# A nanobody against small nuclear ribonucleoprotein E

The starting design was a nanobody (VHH) modelled across a helix and the adjoining strands of eukaryotic small nuclear ribonucleoprotein E, a member of the spliceosomal Sm ring. All structures and binding effects described here were computed, not measured.

Target sequence: MSSKVQKIMVQPINLIFRYLQNKSRVQIWLFDKTDLRIEGQIIGFDEFMNLVLESAEEVDVKNNTRVKVGRLLLKGDNITLIQGVEQ

Starting nanobody: EVQLVESGGGTVQPGGSLRLSCEVSGTIFPIMMMGWDRQAPGKQRELVATITRSGLPFYADSVKGRFAISRDKDKNTVYLEMNNLKPEDTAVYYCDVRELDGPTQRLYDSWGQGTQVTVSS

The two are predicted to dock like this:
């Protein structure tokens, strides 16, 4: 039996939960800073998609450099895209 | 000192139900998330369910539709209603709480000693 009524688009917060559950490292694209991304492991979140990241790095895409920042609270309203990182 | 007091575990037959409770006290910082993990013999600890401060619940796929997490806002108590229990649900269940110190951006994870749930005929 298909569950077509439940095939609505996955809410972003459910994806965040999956990353937390699987202890996945993610790369996060920022709304106002297209040359900067944040990479880290999600260890906490709230209903507003504010995220706590562990072992986080700032990734400068234009200059291809990384700066380790450790633990980071990232406000949800700055997030454009969250993508799993293979490794 | 953060203290988590778990209760409600026990032995039930397949298809049975249990209700776990966890009373949390002594928190220093605002609670970001509360939830339940479990660890079965020979397996790694896995997240079962979590609930945000405002009451938004999330579940592992293996328990979705059978388990329900809820919280009592007045007492910092979190519950796990477990229905249609299966042998694979046998595990020690741990209550956890995650506190966020906003100014330092530090997350503090605390958990209890666990309560045994056994599903066998």

Residues are numbered sequentially along each chain, not by an antibody scheme. In CDR1, binder M32 and M33 lay over target G44 and F45. Binder L47, T50 and F58 gathered around F17 on the target helix, while binder Y59 and D61 made polar contacts with the neighbouring R18. In CDR2, T52 and S54 hydrogen-bonded to target E47. CDR3 covered the target strands around I43, V52 and L73.

## 1. F58L/Q105E

The variant F58L/Q105E ranked worse than its parent, the starting design. Leucine at binder position 58 touched the same target residues as phenylalanine had: I13, N14, F17 and F45. Binder E105 stayed against target L73 but lost the hydrogen bond to its backbone, while binder L47 gained contacts with target L20 and Q21. Either the missing ring or the missing bond could have been responsible.

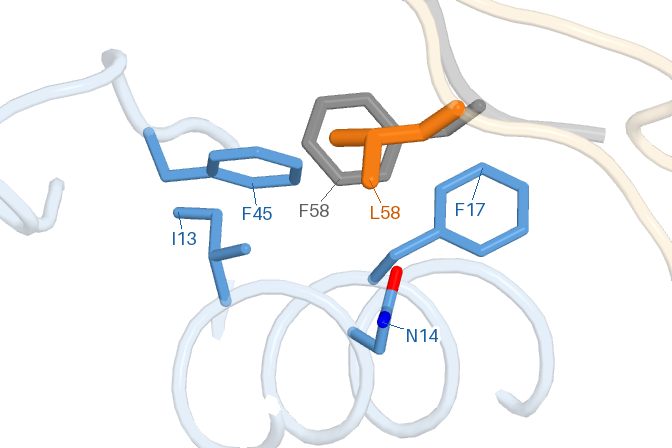
Binder F58L beside target I13, N14, F17 and F45, with the old side chain gray, the new one orange and target residues blue. In every panel, a dashed line is a polar contact in that particular model; a bond that most other predictions lack is treated as absent in the text.

## 2. T52K/F58M

Combining T52K with F58M ranked far worse, and the binder could not be placed reliably. In the parent, T52 met target D46 and E47, and F58 rested against the helix. Lysine might seem suited to those acidic neighbours, but it needs more room than threonine, and methionine lacks a flat aromatic face. Their effects could not be separated.

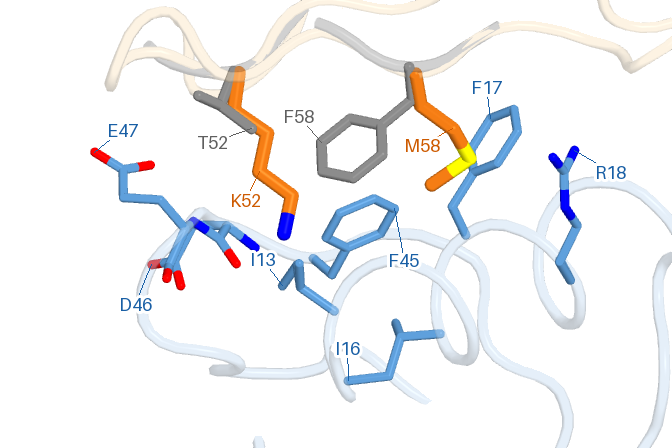
Binder T52K/F58M laid onto the parent's pose, near target I13, F17, F45, D46 and E47.

## 3. M33V/S54D

M33V/S54D also ranked far worse, leaving no dependable model of the complex. Binder M33 had reached target L20, G44 and F45, which a short, branched valine might cover poorly. Aspartate at binder position 54 would put a negative charge beside target E47, where serine had offered a hydrogen bond. Either mutation could have contributed.

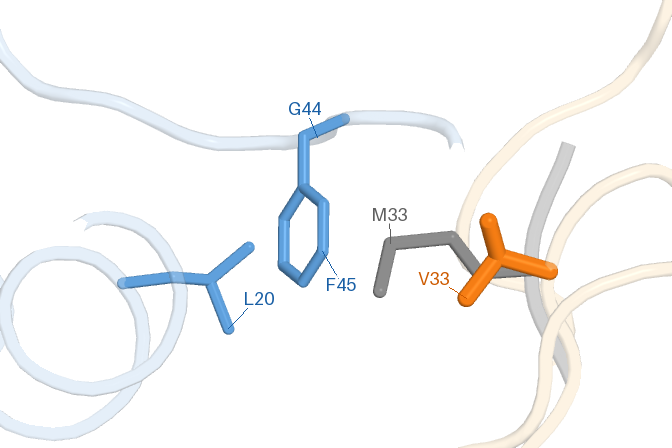
Binder M33V laid onto the parent's pose, with target L20, G44 and F45.

## 4. T52Y

On its own, T52Y ranked far worse than the parent. The binding geometry became uncertain, so the explanation rested on the old contacts. Threonine had held a hydroxyl near the binder backbone, within reach of target E47. Tyrosine carries its hydroxyl beyond a large ring, which probably did not fit beside target D46 and E47.

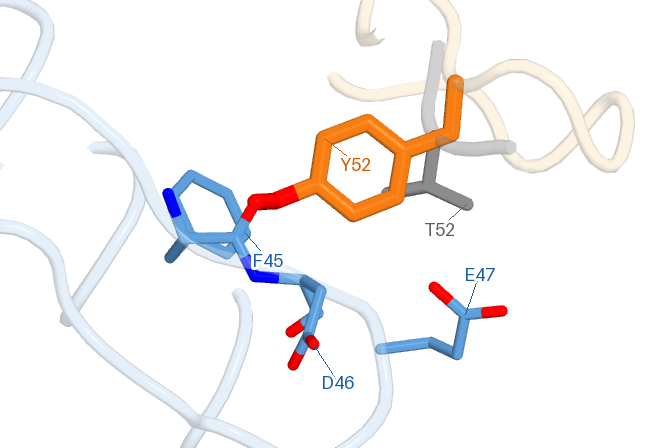
Binder T52Y with target F45, D46 and E47.

## 5. M32R/L56F

The pair M32R/L56F ranked far worse and yielded no trustworthy placement. Binder M32 had lain across target G44, F45, D46 and V52, whereas L56 only grazed target E47. Arginine may have brought charge onto a largely nonpolar patch, despite the nearby aspartate, but the added bulk at position 56 was another possible cause.

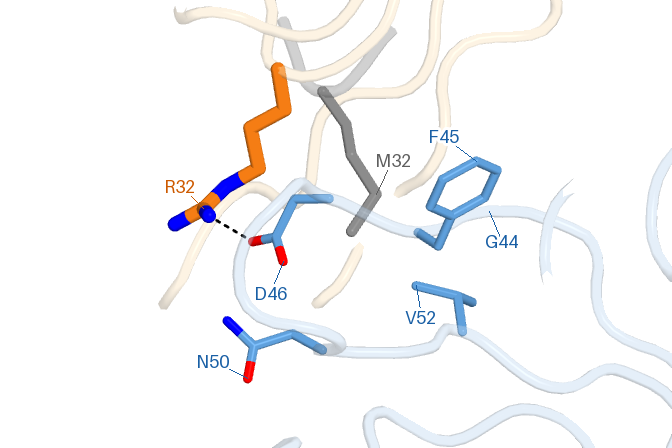
Binder M32R with target G44, F45, D46, N50 and V52.

## 6. M33Y

With M33Y alone, the design ranked far worse, and its position on the target was unresolved. The flexible methionine had fitted against target L20, G44 and F45. Because glycine has no side chain, a binder can approach the strand closely here, and a rigid tyrosine ring was plausibly too large or too polar for the space.

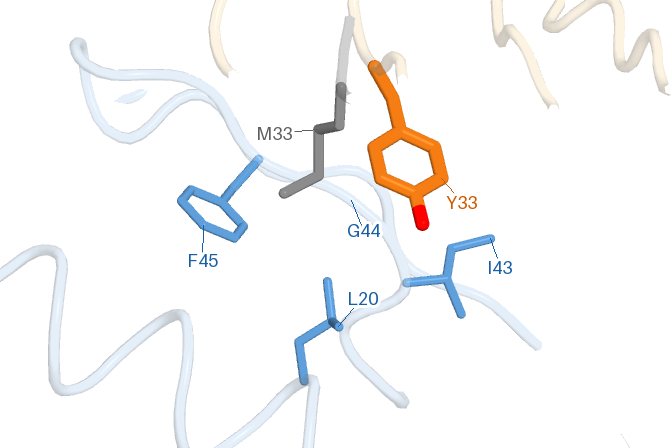
Binder M33Y with target L20, I43, G44 and F45.

## 7. M33I/L56F

M33I/L56F likewise ranked far worse, with no credible arrangement of the chains. Isoleucine kept binder position 33 hydrophobic, although branching next to the backbone might have spoiled its fit against target G44 and F45. Since L56F was again present, this variant could not establish whether isoleucine itself was tolerated.

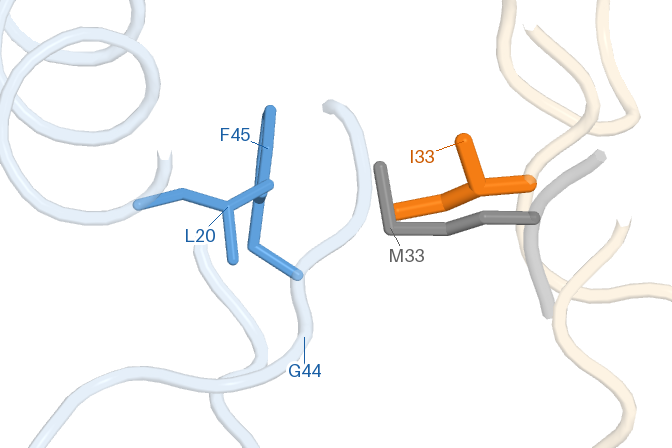
Binder M33I with target L20, G44 and F45.

## 8. F58G

The single mutation F58G ranked far worse. No reliable complex emerged, but glycine necessarily removed the ring that had contacted target I13, N14, F17 and F45. Loss of this hydrophobic cover was the simplest explanation, perhaps compounded by a more flexible binder backbone.

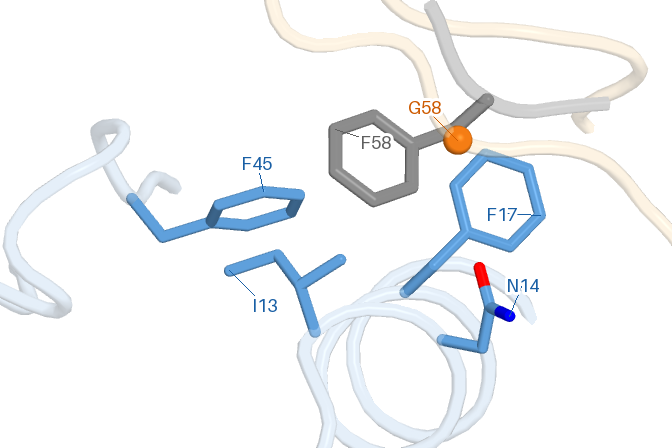
Binder F58G with target I13, N14, F17 and F45.

## 9. M33L/S54R/T104I

The triple variant M33L/S54R/T104I ranked better and became the parent. Binder R54 formed a salt bridge and a backbone hydrogen bond with target E47, and reached target F48, which serine had not touched. Binder L33 kept contact with target F45 but gave up L20 and G44. Binder I104 found no consistent partner, while framework L47 gained contact with target Q21.

Arginine offered an appealing explanation, since its charge complements glutamate and its long side chain can lie against an aromatic ring. The mutations arrived together, however, so none could be credited individually.

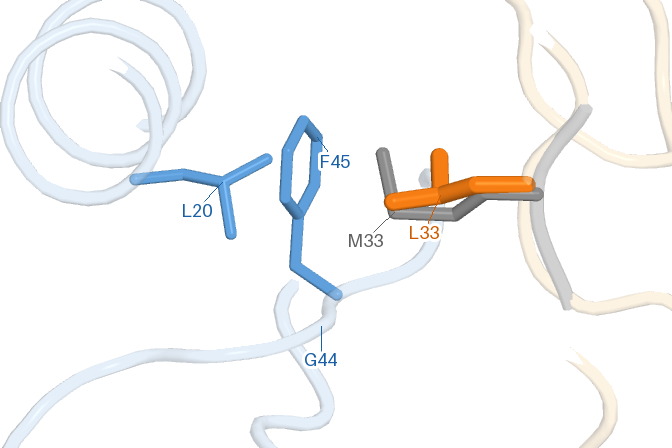
Binder M33L with target L20, G44 and F45.

## 10. F58Y

Against the new parent, F58Y ranked far worse, and the binder's orientation became doubtful. The only addition was a hydroxyl on the ring that sat among target I13, N14, F17 and F45. That group may have lacked room, or been buried without a hydrogen-bond partner. A normally conservative exchange can be costly in a close-fitting site.

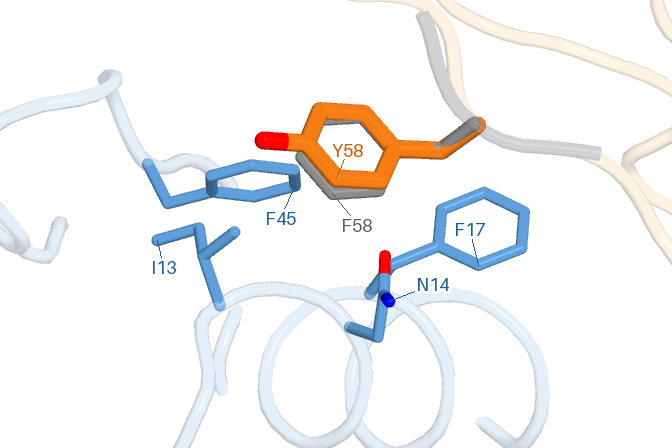
Binder F58Y with target I13, N14, F17 and F45.

## 11. T52R

T52R ranked far worse and gave no convincing bound structure. The parent's threonine touched and hydrogen-bonded to target E47. Arginine had been accepted at binder position 54, beside the same glutamate, but at position 52 size apparently mattered more than complementary charge. This reading also fitted the lysine and tyrosine variants.

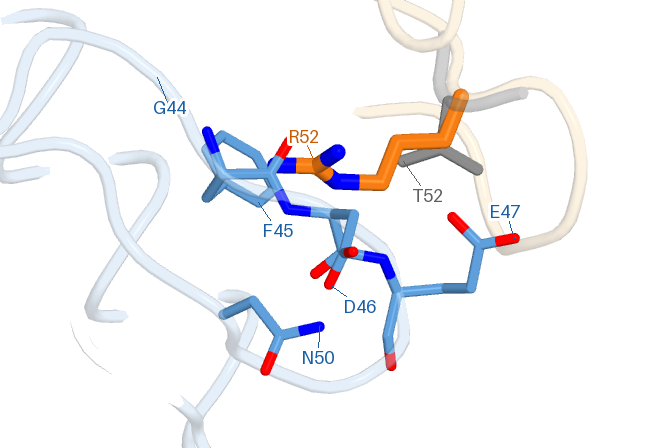
Binder T52R laid onto the parent's pose, with target G44, F45, D46, E47 and N50.

## 12. R98D

Reversing a CDR3 charge with R98D ranked far worse, and the new contacts could not be assigned. Binder R98 had hydrogen-bonded to the backbone of target I43. Aspartate is much shorter and cannot donate a side-chain hydrogen bond to a carbonyl, so it probably removed this anchor.

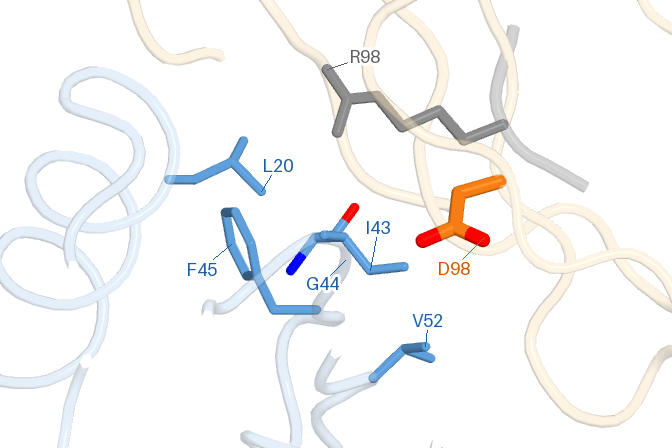
Binder R98D with target L20, I43, G44, F45 and V52.

## 13. Y59I/R98Y

Y59I/R98Y also ranked far worse, without a well-defined binding mode. Binder Y59 had made a backbone hydrogen bond with target R18, which isoleucine could in principle retain. Tyrosine at position 98 was unlikely to reproduce arginine's reach to target I43. That agreed with R98D, although a cost from Y59I could not be excluded.

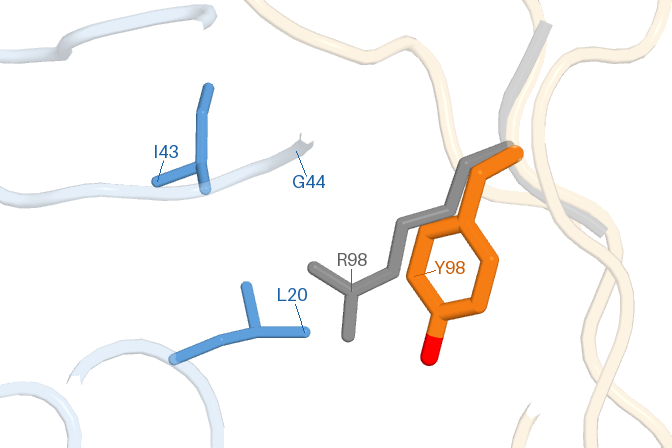
Binder R98Y laid onto the parent's pose, with target L20, I43 and G44.

## 14. L56F

Tested alone, L56F ranked far worse and left the complex poorly determined. In this parent, binder L56 touched target I13, and a broader ring may have crowded that edge of the interface. The result suggested that L56F could have accounted for the earlier outcomes with M32R and M33I, whose own effects remained unknown.

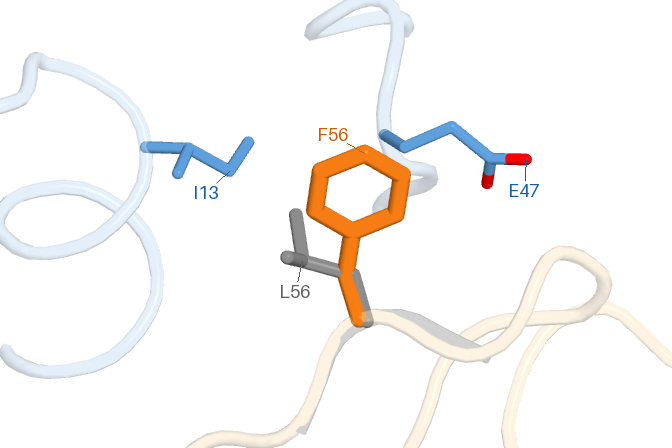
Binder L56F with target I13 and E47.

## 15. L100Y

The L100Y variant ranked worse. Tyrosine still met target V52 and L73, as leucine had, but binder M32 lost contact with target D46, and binder Q105 lost its hydrogen bond to the target L73 backbone. The larger side chain may have kept its own partners while displacing other parts of the binder.

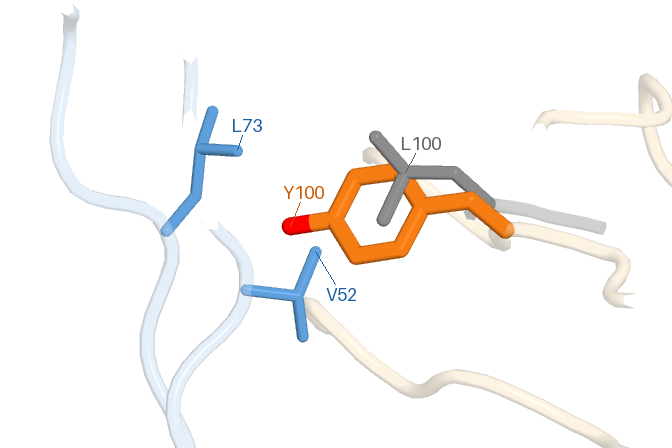
Binder L100Y with target V52 and L73.

## 16. Q105N

Shortening a side chain with Q105N ranked better, and the mutation was carried forward. Glutamine had touched target L73 and hydrogen-bonded to its backbone. Asparagine lost that bond but lay against target R71, L72 and L73. The smaller amide may have let CDR3 settle more comfortably along the strand, and the original hydrogen bond appeared dispensable.

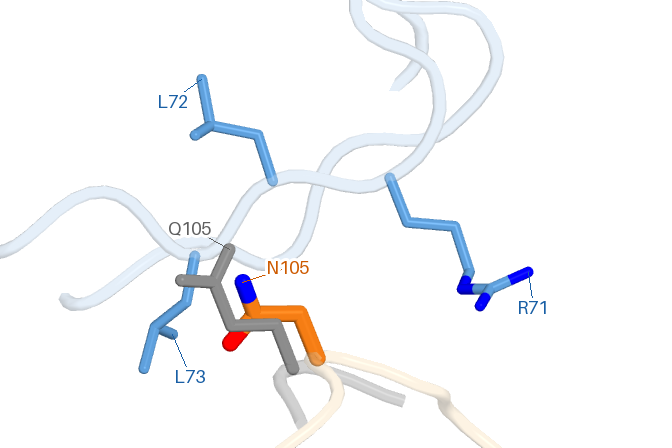
Binder Q105N with target R71, L72 and L73.

## 17. P103V/D109H

P103V/D109H ranked better and replaced the parent. Neither CDR3 position had a persistent contact with the target before or after mutation, so direct contacts did not explain the gain. Removing a proline and a negative charge might have altered the loop's preferred shape.

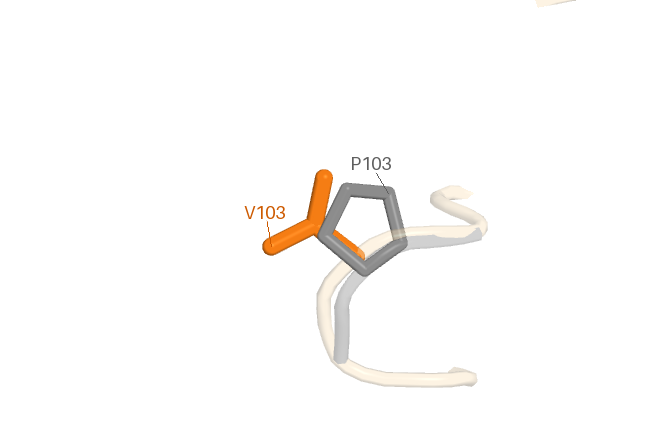
Binder P103V, with no target residue close enough to be drawn.

## 18. N105F

With N105F, the design ranked worse. In this parent, N105 touched only target L73. Phenylalanine reached L72 as well, but binder L47 lost contact with target L20 elsewhere. Extra local contact thus brought no overall benefit, possibly because the ring shifted the way the nanobody sat.

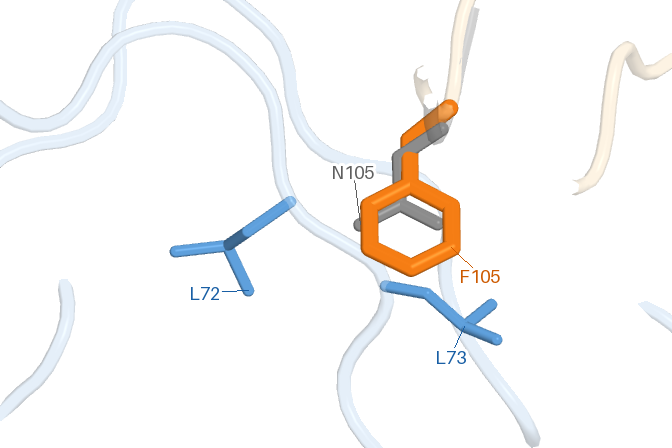
Binder N105F with target L72 and L73.

## 19. T50Y/F58W/R98K

The combination T50Y/F58W/R98K ranked far worse and could not be positioned with confidence. Binder T50 and F58 had both touched target F17, so enlarging them together probably crowded the helix. Lysine might also have failed to replace binder R98 against target L20 and the I43 backbone. No single cause was isolated.

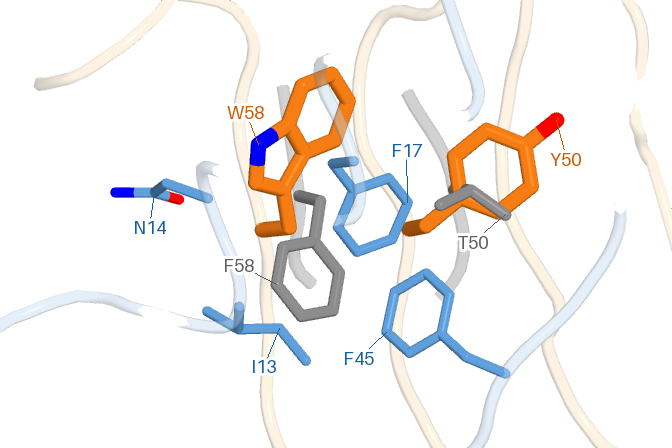
Binder T50Y/F58W with target I13, N14, F17 and F45.

## The resulting design and the target's preferences

The best design was variant 17, which carried M33L/S54R/P103V/T104I/Q105N/D109H. It ranked far better than the start, although its predicted interface was only moderately confident.

Final nanobody: EVQLVESGGGTVQPGGSLRLSCEVSGTIFPIMLMGWDRQAPGKQRELVATITRRGLPFYADSVKGRFAISRDKDKNTVYLEMNNLKPEDTAVYYCDVRELDGVINRLYHSWGQGTQVTVSS

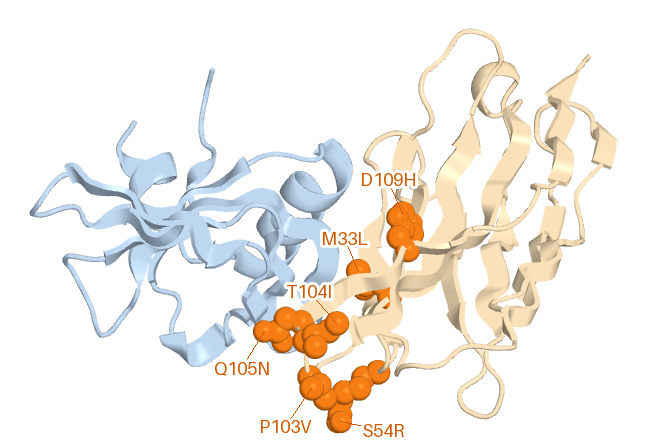
The final complex, with the target pale blue, the binder pale orange and side chains that differ from the start as orange spheres.

At the target helix, the predictions favored phenylalanine at binder position 58, with L47 and T50 alongside it around target F17. Every variant that replaced F58 ranked worse, even the one that added only a hydroxyl. Binder D61 kept its salt bridge to target R18 but was never varied.

Around target E47 and F48, they favored a small threonine at binder position 52 and leucine over phenylalanine at 56. A long, positive side chain was accommodated at 54, although its benefit was seen only in combination.

Along the target strands, the favored binder had methionine at 32 and leucines at 33 and 100 to cover nonpolar surface, arginine at 98 to reach the target I43 backbone, and a compact asparagine at 105. The predictions argued chiefly against bulk at binder position 52, an acid at 98, and aromatic rings at 33, 56, 100 or 105.